Reading the interface between a minibinder and PxpB

The starting design is an 81-residue minibinder of four helices, which rests mainly its first and fourth against the target, the bacterial 5-oxoprolinase subunit PxpB. All structures and effects on binding here are computed, not measured.

Target sequence: MTSPALPARFSRAGDSAIVVEFEERIDLAINARCIAFANAVLSCGLPGIRDVVPAYCTVTVYFDPLRTEQERLLACLKQAASETRRTVDAPGRTHRVPVCYGGELGPDLADVARFARLSEEETIERHVVRRYRVFMLGFIPGFAYLGTVDEQIAAPRRAAPRTRVPAGSVGIAAGQTGVYPIETPGGWQLIGRTPLRVFDPSRPRPSLFQPGDAVHFVPISRQQWDRFTL

Starting design: DERRELLRLFLIIQQLMDRLYNNPGSPDRKEILEELERVARRFKRLARNDRSRRFARAFFGDPGLLDLMIDQIDDFIDKYR

Here is the predicted structure of the unmutated complex.
């Protein structure tokens, strides 16, 4: 199923940015290509690049026009786009995500267990045994929709969302599970919390998860949680 | 077509939310939020369409994914409004 990749489109955004567009569809391979392209541009060493901002199927390259000529930048971008065509065939990374389930860290675990007609322990087992895939990144920076949750524990979101969901909260909403990357309002059923920082703007790639990646949740004790969060 | 427009709006929303989150003290914050609200309304109108829901079901395997996306937009806008 290797349709030839369409050529990237390049357009200027004023005199200090170039927008690079790949195919406009929600596709893990296209997003993987965008991410690989952004990394290639960051690695090229061209002076004057201020920022490289990937979106789902576009990348915006900001540069200082006094330090970088557009023709040289465009040539670099075209070469990077050509070189990253093959990354659409590469498998994604596998992430082991530690989670402390239940208690104040997973306040909805009992409700999900009731929905499932399972014990809390059995509910956790159903969540843990699945290997999830990152279907796509959501609107919230670093949020990834992970599918697919076992039907039995696939509780619907809460009718009334919480005004403050802590960063790292692990949630279920119907067929999806995910990790809240930042403190945000949300209505997903919170079953646990990870000490892992799934979004960190100080990293070269702020979002830990990328489309096509696999996620495996690993239960940890409250003592382990306490040691991680110090 | 409607699918292409849905994807375009998704990407614009994602970029606007990313800008608000990465620089919450931006002098453009109010303008970014107003644009986000406007684009989000267009996205929601398109996302209620039966064809868009069939696209999500066929492509992602979860028939309610668009609803989850809409919920996240609404939750985010309400926080920053």
């Amino acid at each position: 199923m290797t349709s030839p990749a369409l050529p990237a489109r390049f357009s200027r955004a004023g005199d200090s940015a170039i927008v690079v567009e790949f195919e406009e569809r929600i596709d893990l391979a296209i997003n993987a290509r965008c991410i690989a392209f952004a990394n290639a541009v960051l690695s090229c060493g061209l002076p004057g690049i201020r920022d490289v901002v990937p979106a789902y199927c576009t990348v915006t390259v900001y540069f200082d026009p006094l330090r970088t000529e557009q023709e040289r930048l465009l040539a670099c971008l075209k070469q990077a786009a050509s070189e990253t065509r093959r990354t659409v065939d590469a498998p994604g990374r596998t992430h082991r995500v530690p989670v402390c389930y239940g208690g104040e860290l997973g306040p909805d675990l009992a409700d999900v267990a009731r929905f499932a007609r399972l014990s809390e322990e059995e509910t956790i087992e159903r969540h843990v045994v699945r290997r999830y895939r990152v279907f796509m990144l959501g609107f919230i920076p670093g949020f990834a929709y992970l599918g697919t949750v076992d039907e039995q524990i696939a509780a619907p979101r809460r009718a009334a969302p919480r005004t403050r969901v802590p960063a790292g909260s692990v949630g279920i909403a119907a067929g999806q599970t995910g990790v809240y990357p930042i403190e945000t309002p949300g209505g997903w059923q919170l079953i646990g919390r990870t000490p892992l920082r799934v979004f960190d703007p100080s990293r070269p790639r702020p979002s830990l998860f990328q489309p096509g990646d696999a996620v495996h949740f690993v239960p940890i004790s409250r003592q382990q949680w306490d040691r991680f969060t110090l | 077509d409607e699918r292409r427009e849905l994807l375009r709006l998704f990407l614009i929303i994602q970029q606007l939310m990313d800008r608000l989150y990465n620089n919450p003290g931006s002098p453009d914050r109010k303008e970014i939020l107003e644009e986000l609200e406007r684009v989000a309304r267009r996205f929601k109108r398109l996302a209620r369409n039966d064809r868009s829901r069939r696209f999500a079901r066929a492509f992602f395997g979860d028939p309610g994914l668009l609803d989850l996306m809409i919920d996240q937009i609404d939750d985010f806008i309400d926080k920053y409004r």

The binder's Phe10, Ile13, Gln14, Met17, Met69 and Ile73 gather around Phe139, on a target loop. Along helix 4, Leu65, Leu68 and Gln72 cover a patch that includes the target's Tyr145 and Gln176, while Asp71 and Asp75 form salt bridges with its Arg157. Each variant edits the reference, the best design so far, and is compared with it.

1. Q: With arginine in place of Glu34 and methionine in place of Phe55, is predicted binding better, worse or the same? A: Better. Neither binder position, on helices 2 and 3 respectively, makes steady contact with the target before or after. The pose shifts, so the effect may be indirect, but the contacts do not explain it. Both edits carry into the new reference.

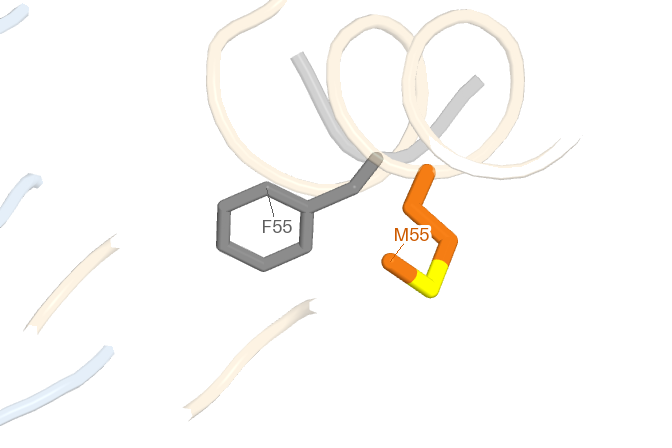
Methionine in place of Phe55, with the old side chain gray and the new one orange; target residues, blue in the close-ups, are too distant to be drawn here. Dashes in these pictures mark polar contacts in a single prediction; the text follows the consensus of the predictions, so the two can differ.

2. Q: Does predicted binding fall with alanine in place of Arg4 and serine in place of Asp62? A: Yes, steeply, and no reliable pose remains. In the reference, Arg4 on helix 1 touches the target's Ala13 and pairs with its Glu21, while Asp62, in a binder loop, hydrogen-bonds to the target's Gln176. The shorter, uncharged replacements probably weaken these links, though either edit could be responsible.

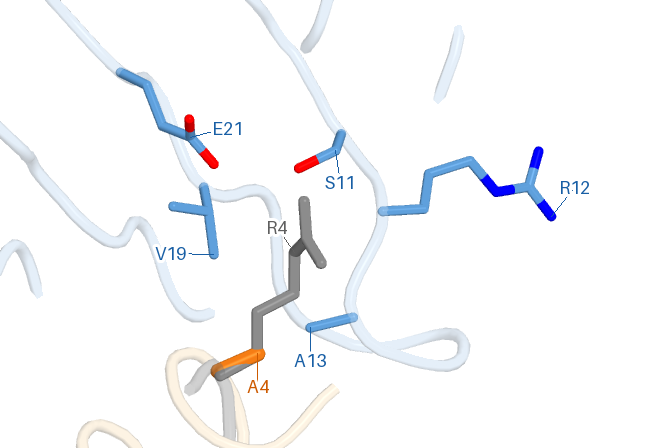
Alanine in place of Arg4, near the target's Ala13, Val19 and Glu21.

3. Q: What is the verdict on valine in place of Phe43 and phenylalanine in place of Ala58? A: Strongly unfavorable in the prediction, with no dependable placement. Phe43 on helix 2 lies against the target's Phe139, and Ala58 on helix 3 just grazes its Glu24. Removing one ring may loosen the binder's packing, and adding another may crowd the edge of the interface. The two effects cannot be separated.

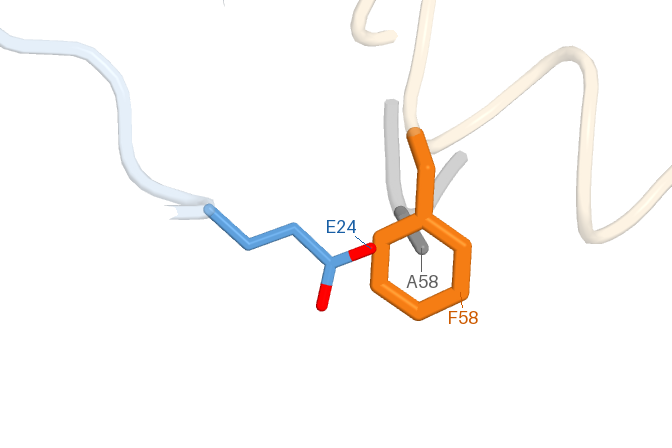
Phenylalanine in place of Ala58, beside the target's Glu24.

4. Q: Which way does predicted binding move with tyrosine in place of Leu68? A: Sharply downward, and the pose becomes uncertain. This helix 4 leucine nestles against the target's Ala173 and Gln176. A long, rigid ring probably cannot fit the space that suits its compact branch.

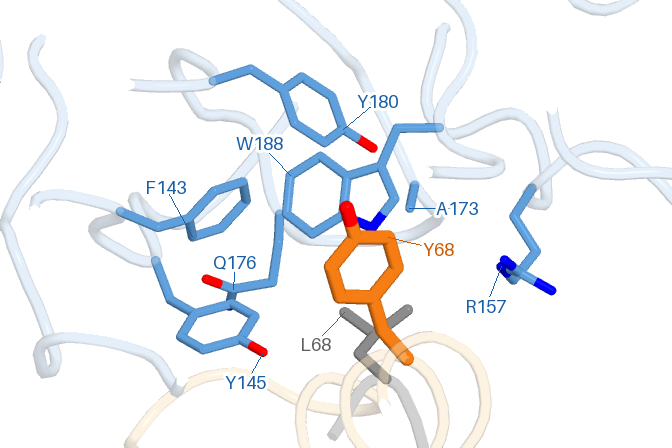
Tyrosine in place of Leu68, among the target's Tyr145, Ala173, Gln176 and Trp188.

5. Q: Is a variant with alanine in place of Leu65 and glutamate in place of Gln72 worth pursuing? A: No, it is predicted to bind far worse and finds no convincing pose. On helix 4, Leu65 covers the target's Met136, Tyr145 and Gln176, and Gln72 hydrogen-bonds to that same Tyr145. Alanine offers less nonpolar surface, while glutamate swaps a hydrogen-bond donor for a charge. Either could be costly.

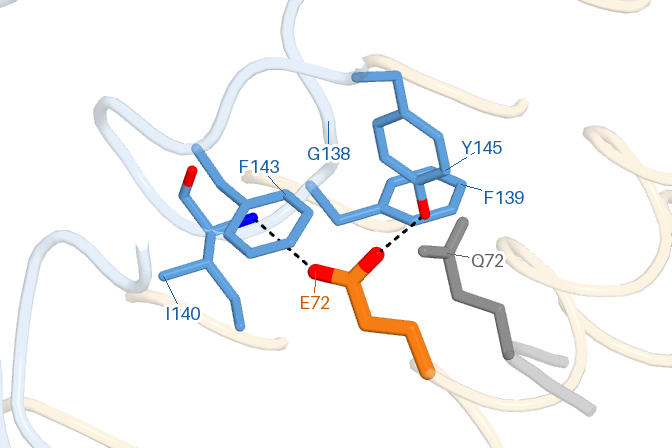
Glutamate in place of Gln72, near the target's Phe139, Ile140 and Tyr145.

6. Q: With only glutamate in place of Leu65, is predicted binding better, worse or unchanged? A: Much worse, again without a trustworthy pose. A carboxylate is expensive to bury, and the target's Met136, Tyr145 and Gln176 offer no opposite charge. This position seems to need a substantial hydrophobic side chain, which neither glutamate nor alanine supplies.

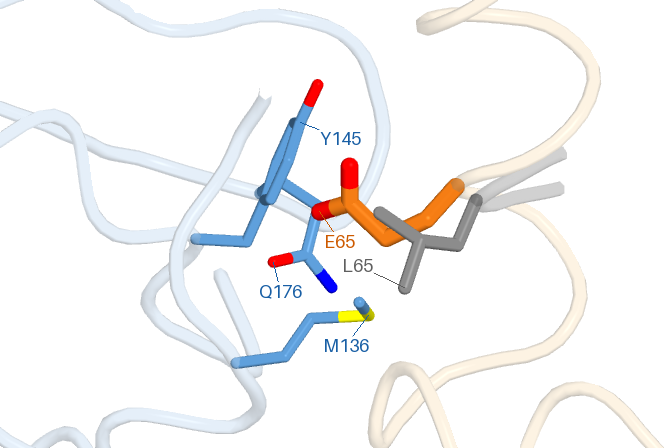
Glutamate in place of Leu65, facing the target's Met136, Tyr145 and Gln176.

7. Q: Does predicted binding drop with lysine in place of Tyr21 and tryptophan in place of Lys79? A: Yes, it drops. Position 21 on helix 1 trades the target's Ile182 for its Pro141, while the tryptophan on helix 4 keeps the target's Pro185 and adds Thr184. The pose shifts, bringing the binder's Phe59 and Phe60 onto the target's Ile26. These additions may fail to make up for the lost tyrosine ring, though neither edit is isolated.

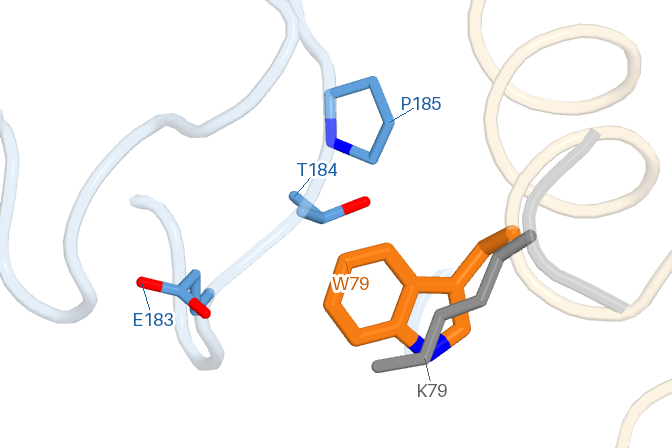
Tryptophan in place of Lys79, beside the target's Glu183, Thr184 and Pro185.

8. Q: What is the verdict on asparagine in place of Arg8 and serine in place of Asp71? A: Unfavorable, with weaker predicted binding and no clear pose. Arg8 on helix 1 has no regular partner on the target, whereas Asp71 on helix 4 forms a salt bridge with its Arg157. Losing that charge pair is the likelier cause, although asparagine could also unsettle helix 1.

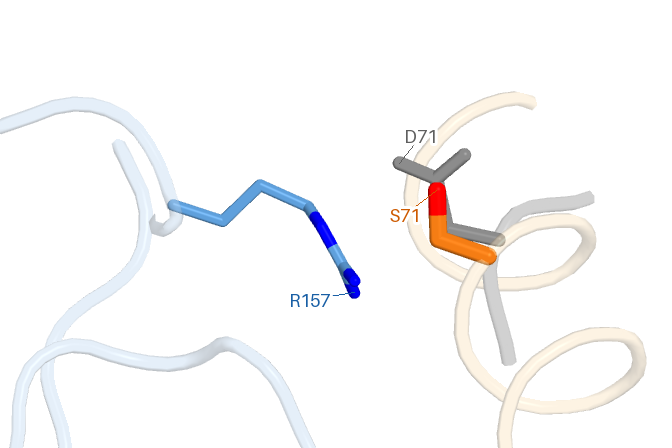
Serine in place of Asp71, opposite the target's Arg157.

9. Q: In which direction does predicted binding go with phenylalanine in place of Leu68? A: Far downward, leaving the binder without a reliable placement. Phenylalanine lacks tyrosine's hydroxyl yet also fares badly. The problem beside the target's Ala173 and Gln176 is therefore probably the ring's size and shape, which hydrophobicity cannot make up for.

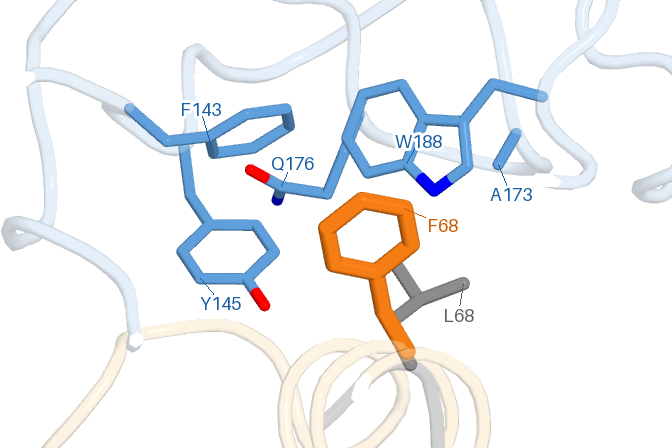
Phenylalanine in place of Leu68, among the target's Phe143, Ala173, Gln176 and Trp188.

10. Q: Is histidine in place of Phe59 worth pursuing? A: Yes, it is predicted to bind far better. On helix 3, the phenylalanine leans on the target's Glu24, while the histidine only brushes its Tyr56 and Cys57. The hydrogen bond from the binder's Asp62 to the target's Gln176 also drops out. A smaller, polar ring may suit this acidic edge, but the contacts hardly account for so large a gain. This variant becomes the reference.

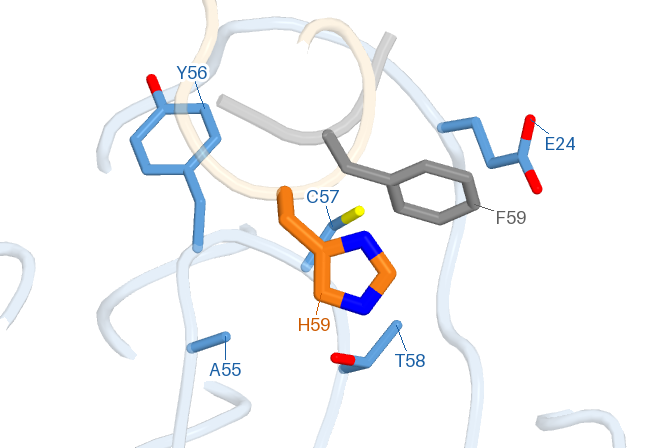
Histidine in place of Phe59, near the target's Glu24, Tyr56 and Cys57.

11. Q: With leucine in place of Phe76, is predicted binding better, worse or the same? A: Better. The helix 4 phenylalanine scarcely reaches the target's Thr184 and Pro185, whereas leucine settles against its Phe139 and Ile140. The binder's Gln14 gains a hydrogen bond to the target's Leu137 backbone, while its Met17 and Phe43 leave Phe139. The smaller side chain seems to fit this hydrophobic loop more snugly, and the edit joins the reference.

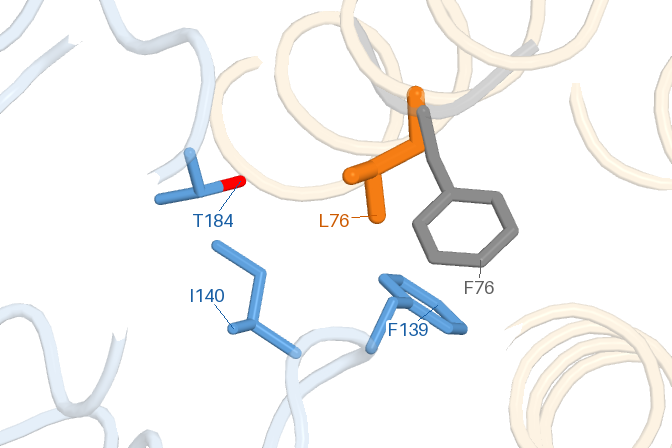
Leucine in place of Phe76, with the target's Phe139, Ile140 and Thr184.

12. Q: Does predicted binding go down with leucine in place of Ala58? A: No, it stays about level. Neither side chain holds a steady target contact from this spot on helix 3, so the extra bulk apparently adds nothing. The salt bridge from the binder's Arg3 to the target's Glu24 disappears at little evident cost. The reference keeps alanine.

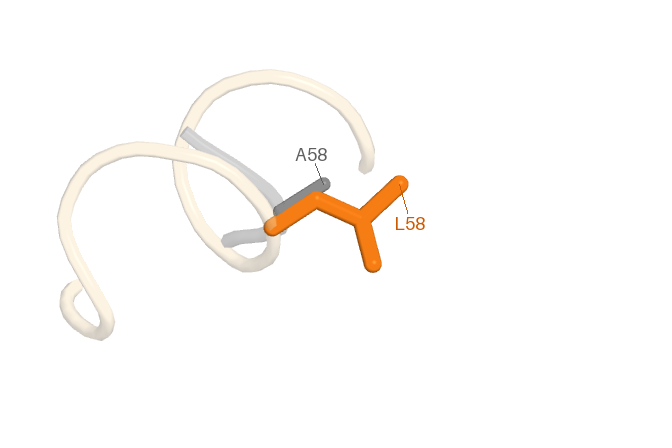
Leucine in place of Ala58, with no target residue near enough to draw.

13. Q: What is the verdict on serine in place of Arg51 and glutamine in place of Met69? A: Unfavorable, with weaker binding expected. Position 51 on helix 3 has no steady target contact either way. On helix 4, glutamine touches the target's Phe139 and Tyr145 just as methionine does, but the binder's Gln14 loses its bond to the target's Leu137. A polar amide may suit those rings poorly, although the serine could contribute.

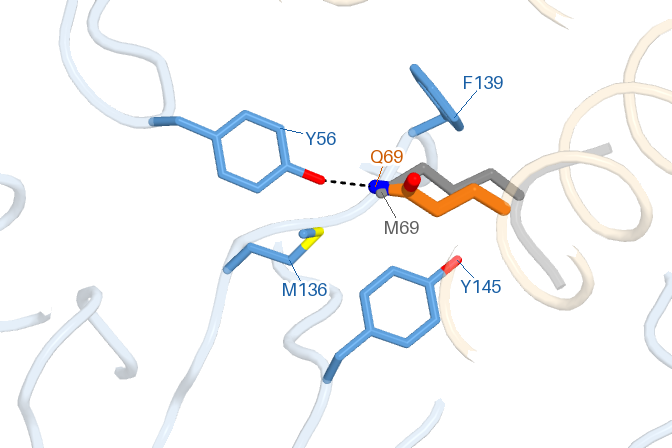
Glutamine in place of Met69, near the target's Met136, Phe139 and Tyr145.

14. Q: Which way does predicted binding move with phenylalanine in place of Tyr21 and valine in place of Lys79? A: Steeply downward. Without its hydroxyl, the binder's ring keeps the target's Pro141 and Ile182 but loses Phe199. Valine still meets the target's Pro185. The pose shifts, and the binder's Arg3 parts from the target's Glu24. These modest local changes do not reveal which edit matters.

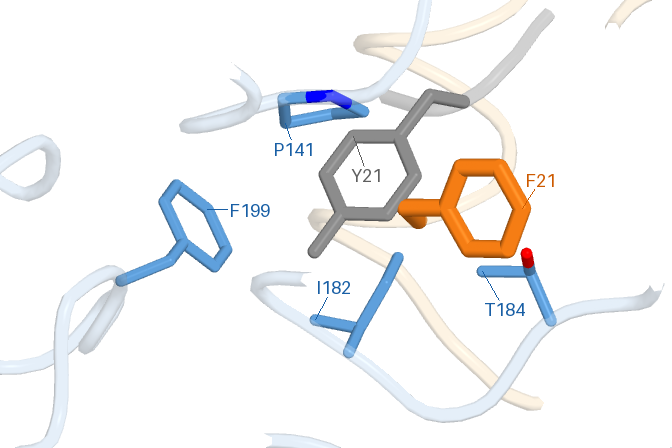
Phenylalanine in place of Tyr21, among the target's Pro141, Ile182 and Phe199.

15. Q: Is valine in place of Lys79 worth pursuing by itself? A: No, predicted binding is far weaker, so this edit alone could explain the previous result. Valine keeps the target's Pro185 and adds Thr163, but the pose shifts and the binder's Gln72 and Leu76 lose hold of the target's Phe139. Lysine's flexible, charged chain may seat the end of helix 4 better than a stiff hydrophobic group does.

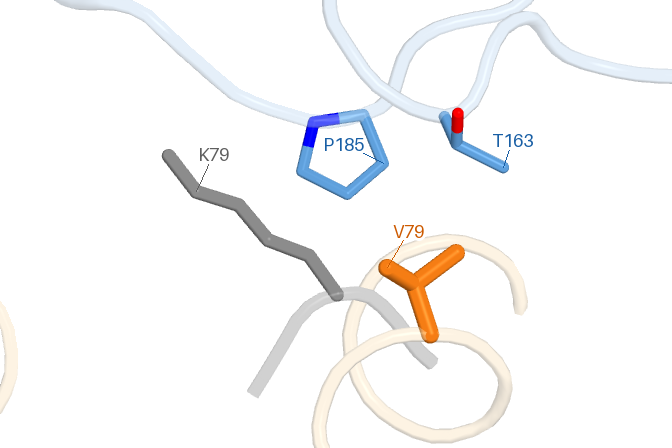
Valine in place of Lys79, beside the target's Thr163 and Pro185.

16. Q: With lysine in place of Gln14 and leucine in place of Ala58, is predicted binding better, worse or unchanged? A: Far worse. Gln14 on helix 1 hydrogen-bonds to the backbone of the target's Leu137 and Gly138, but lysine only skims that loop. The leucine grazes the target's Glu24, Ile26 and Cys57, and the shifted pose takes the binder's Gln72 and Leu76 off the target's Phe139. Since the leucine alone changes little, losing the glutamine's amide is the probable cause.

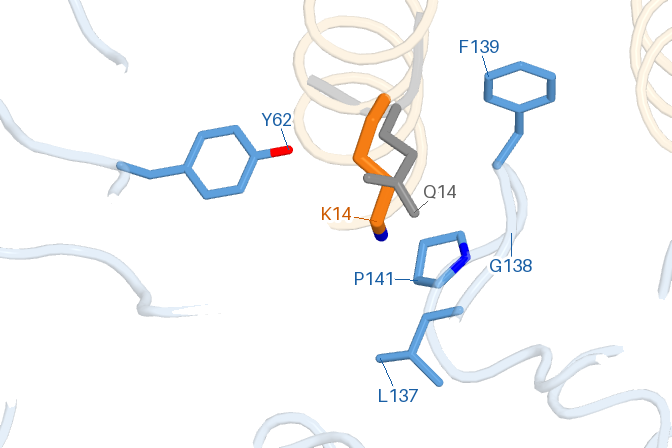
Lysine in place of Gln14, at the target's Leu137, Gly138 and Phe139.

17. Q: Does predicted binding decline with phenylalanine in place of Tyr21 and leucine in place of Ala58? A: Yes, greatly. The binder's ring again loses the target's Phe199. In a shifted pose, the leucine touches the target's Glu24 and forms a backbone hydrogen bond to its Thr58. As that edit is neutral alone, suspicion falls on position 21, where tyrosine's extra reach may help fix the pose.

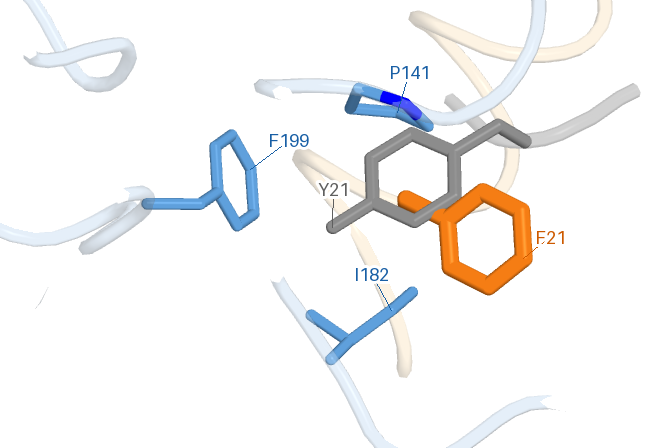
Phenylalanine in place of Tyr21, with the target's Pro141, Ile182 and Phe199.

18. Q: What is the verdict on lysine in place of Gln14 and glutamine in place of Met69? A: Very unfavorable for predicted binding. The lysine forfeits both backbone bonds and hardly reaches the target's Phe139, while the new glutamine stays against its Phe139 and Tyr145. The pose shifts once more. Both edits plausibly disturb the hold on the same target loop, but their shares are unknown.

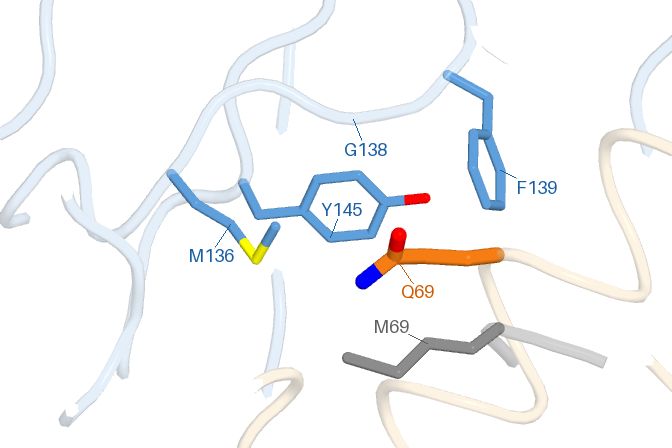
Glutamine in place of Met69, beside the target's Met136, Gly138, Phe139 and Tyr145.

The best design overall is variant 11, which carries Arg34, Met55, His59 and Leu76. It is predicted to bind far better than the starting design, with a confidently modelled interface. In its final model, His59 hydrogen-bonds to the backbone of the target's Glu24, and Asp62 again bonds to the target's Gln176.

Final design: DERRELLRLFLIIQQLMDRLYNNPGSPDRKEILRELERVARRFKRLARNDRSRRMARAHFGDPGLLDLMIDQIDDLIDKYR

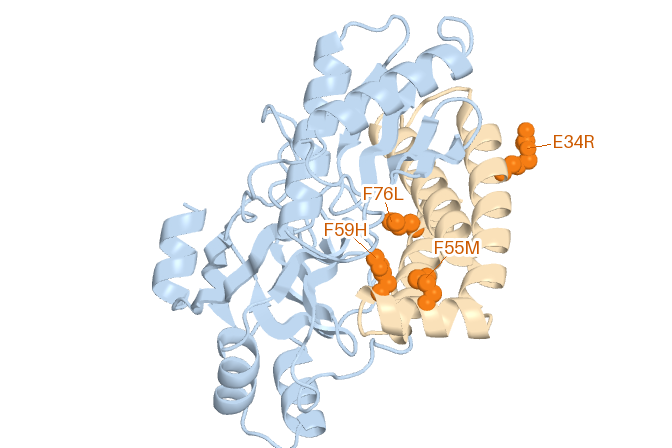
The whole final complex, with the target pale blue, the binder pale orange and side chains that differ from the start as orange spheres.

What, then, does PxpB want from a binder? The predictions favor a close hydrophobic fit around the target's Phe139, supplied by the binder's Phe10, Ile13, Met69, Ile73 and Leu76, with Gln14 and Gln72 hydrogen-bonding to that loop's backbone. They favor leucines at binder positions 65 and 68, over the target's Tyr145, Ala173 and Gln176. At the margins, they favor the binder's His59 by the target's Glu24 and Lys79 by its Pro185. Less directly, they support Tyr21 reaching the target's Phe199 and Asp71 pairing with its Arg157.

The clearest things to avoid in the binder are aromatic rings at 68, a negative charge at 65 and valine at 79. Paired edits also argue against lysine at 14, phenylalanine at 21 and glutamine at 69. In these models, new contacts at the margins seldom repay a disturbed fit at the center.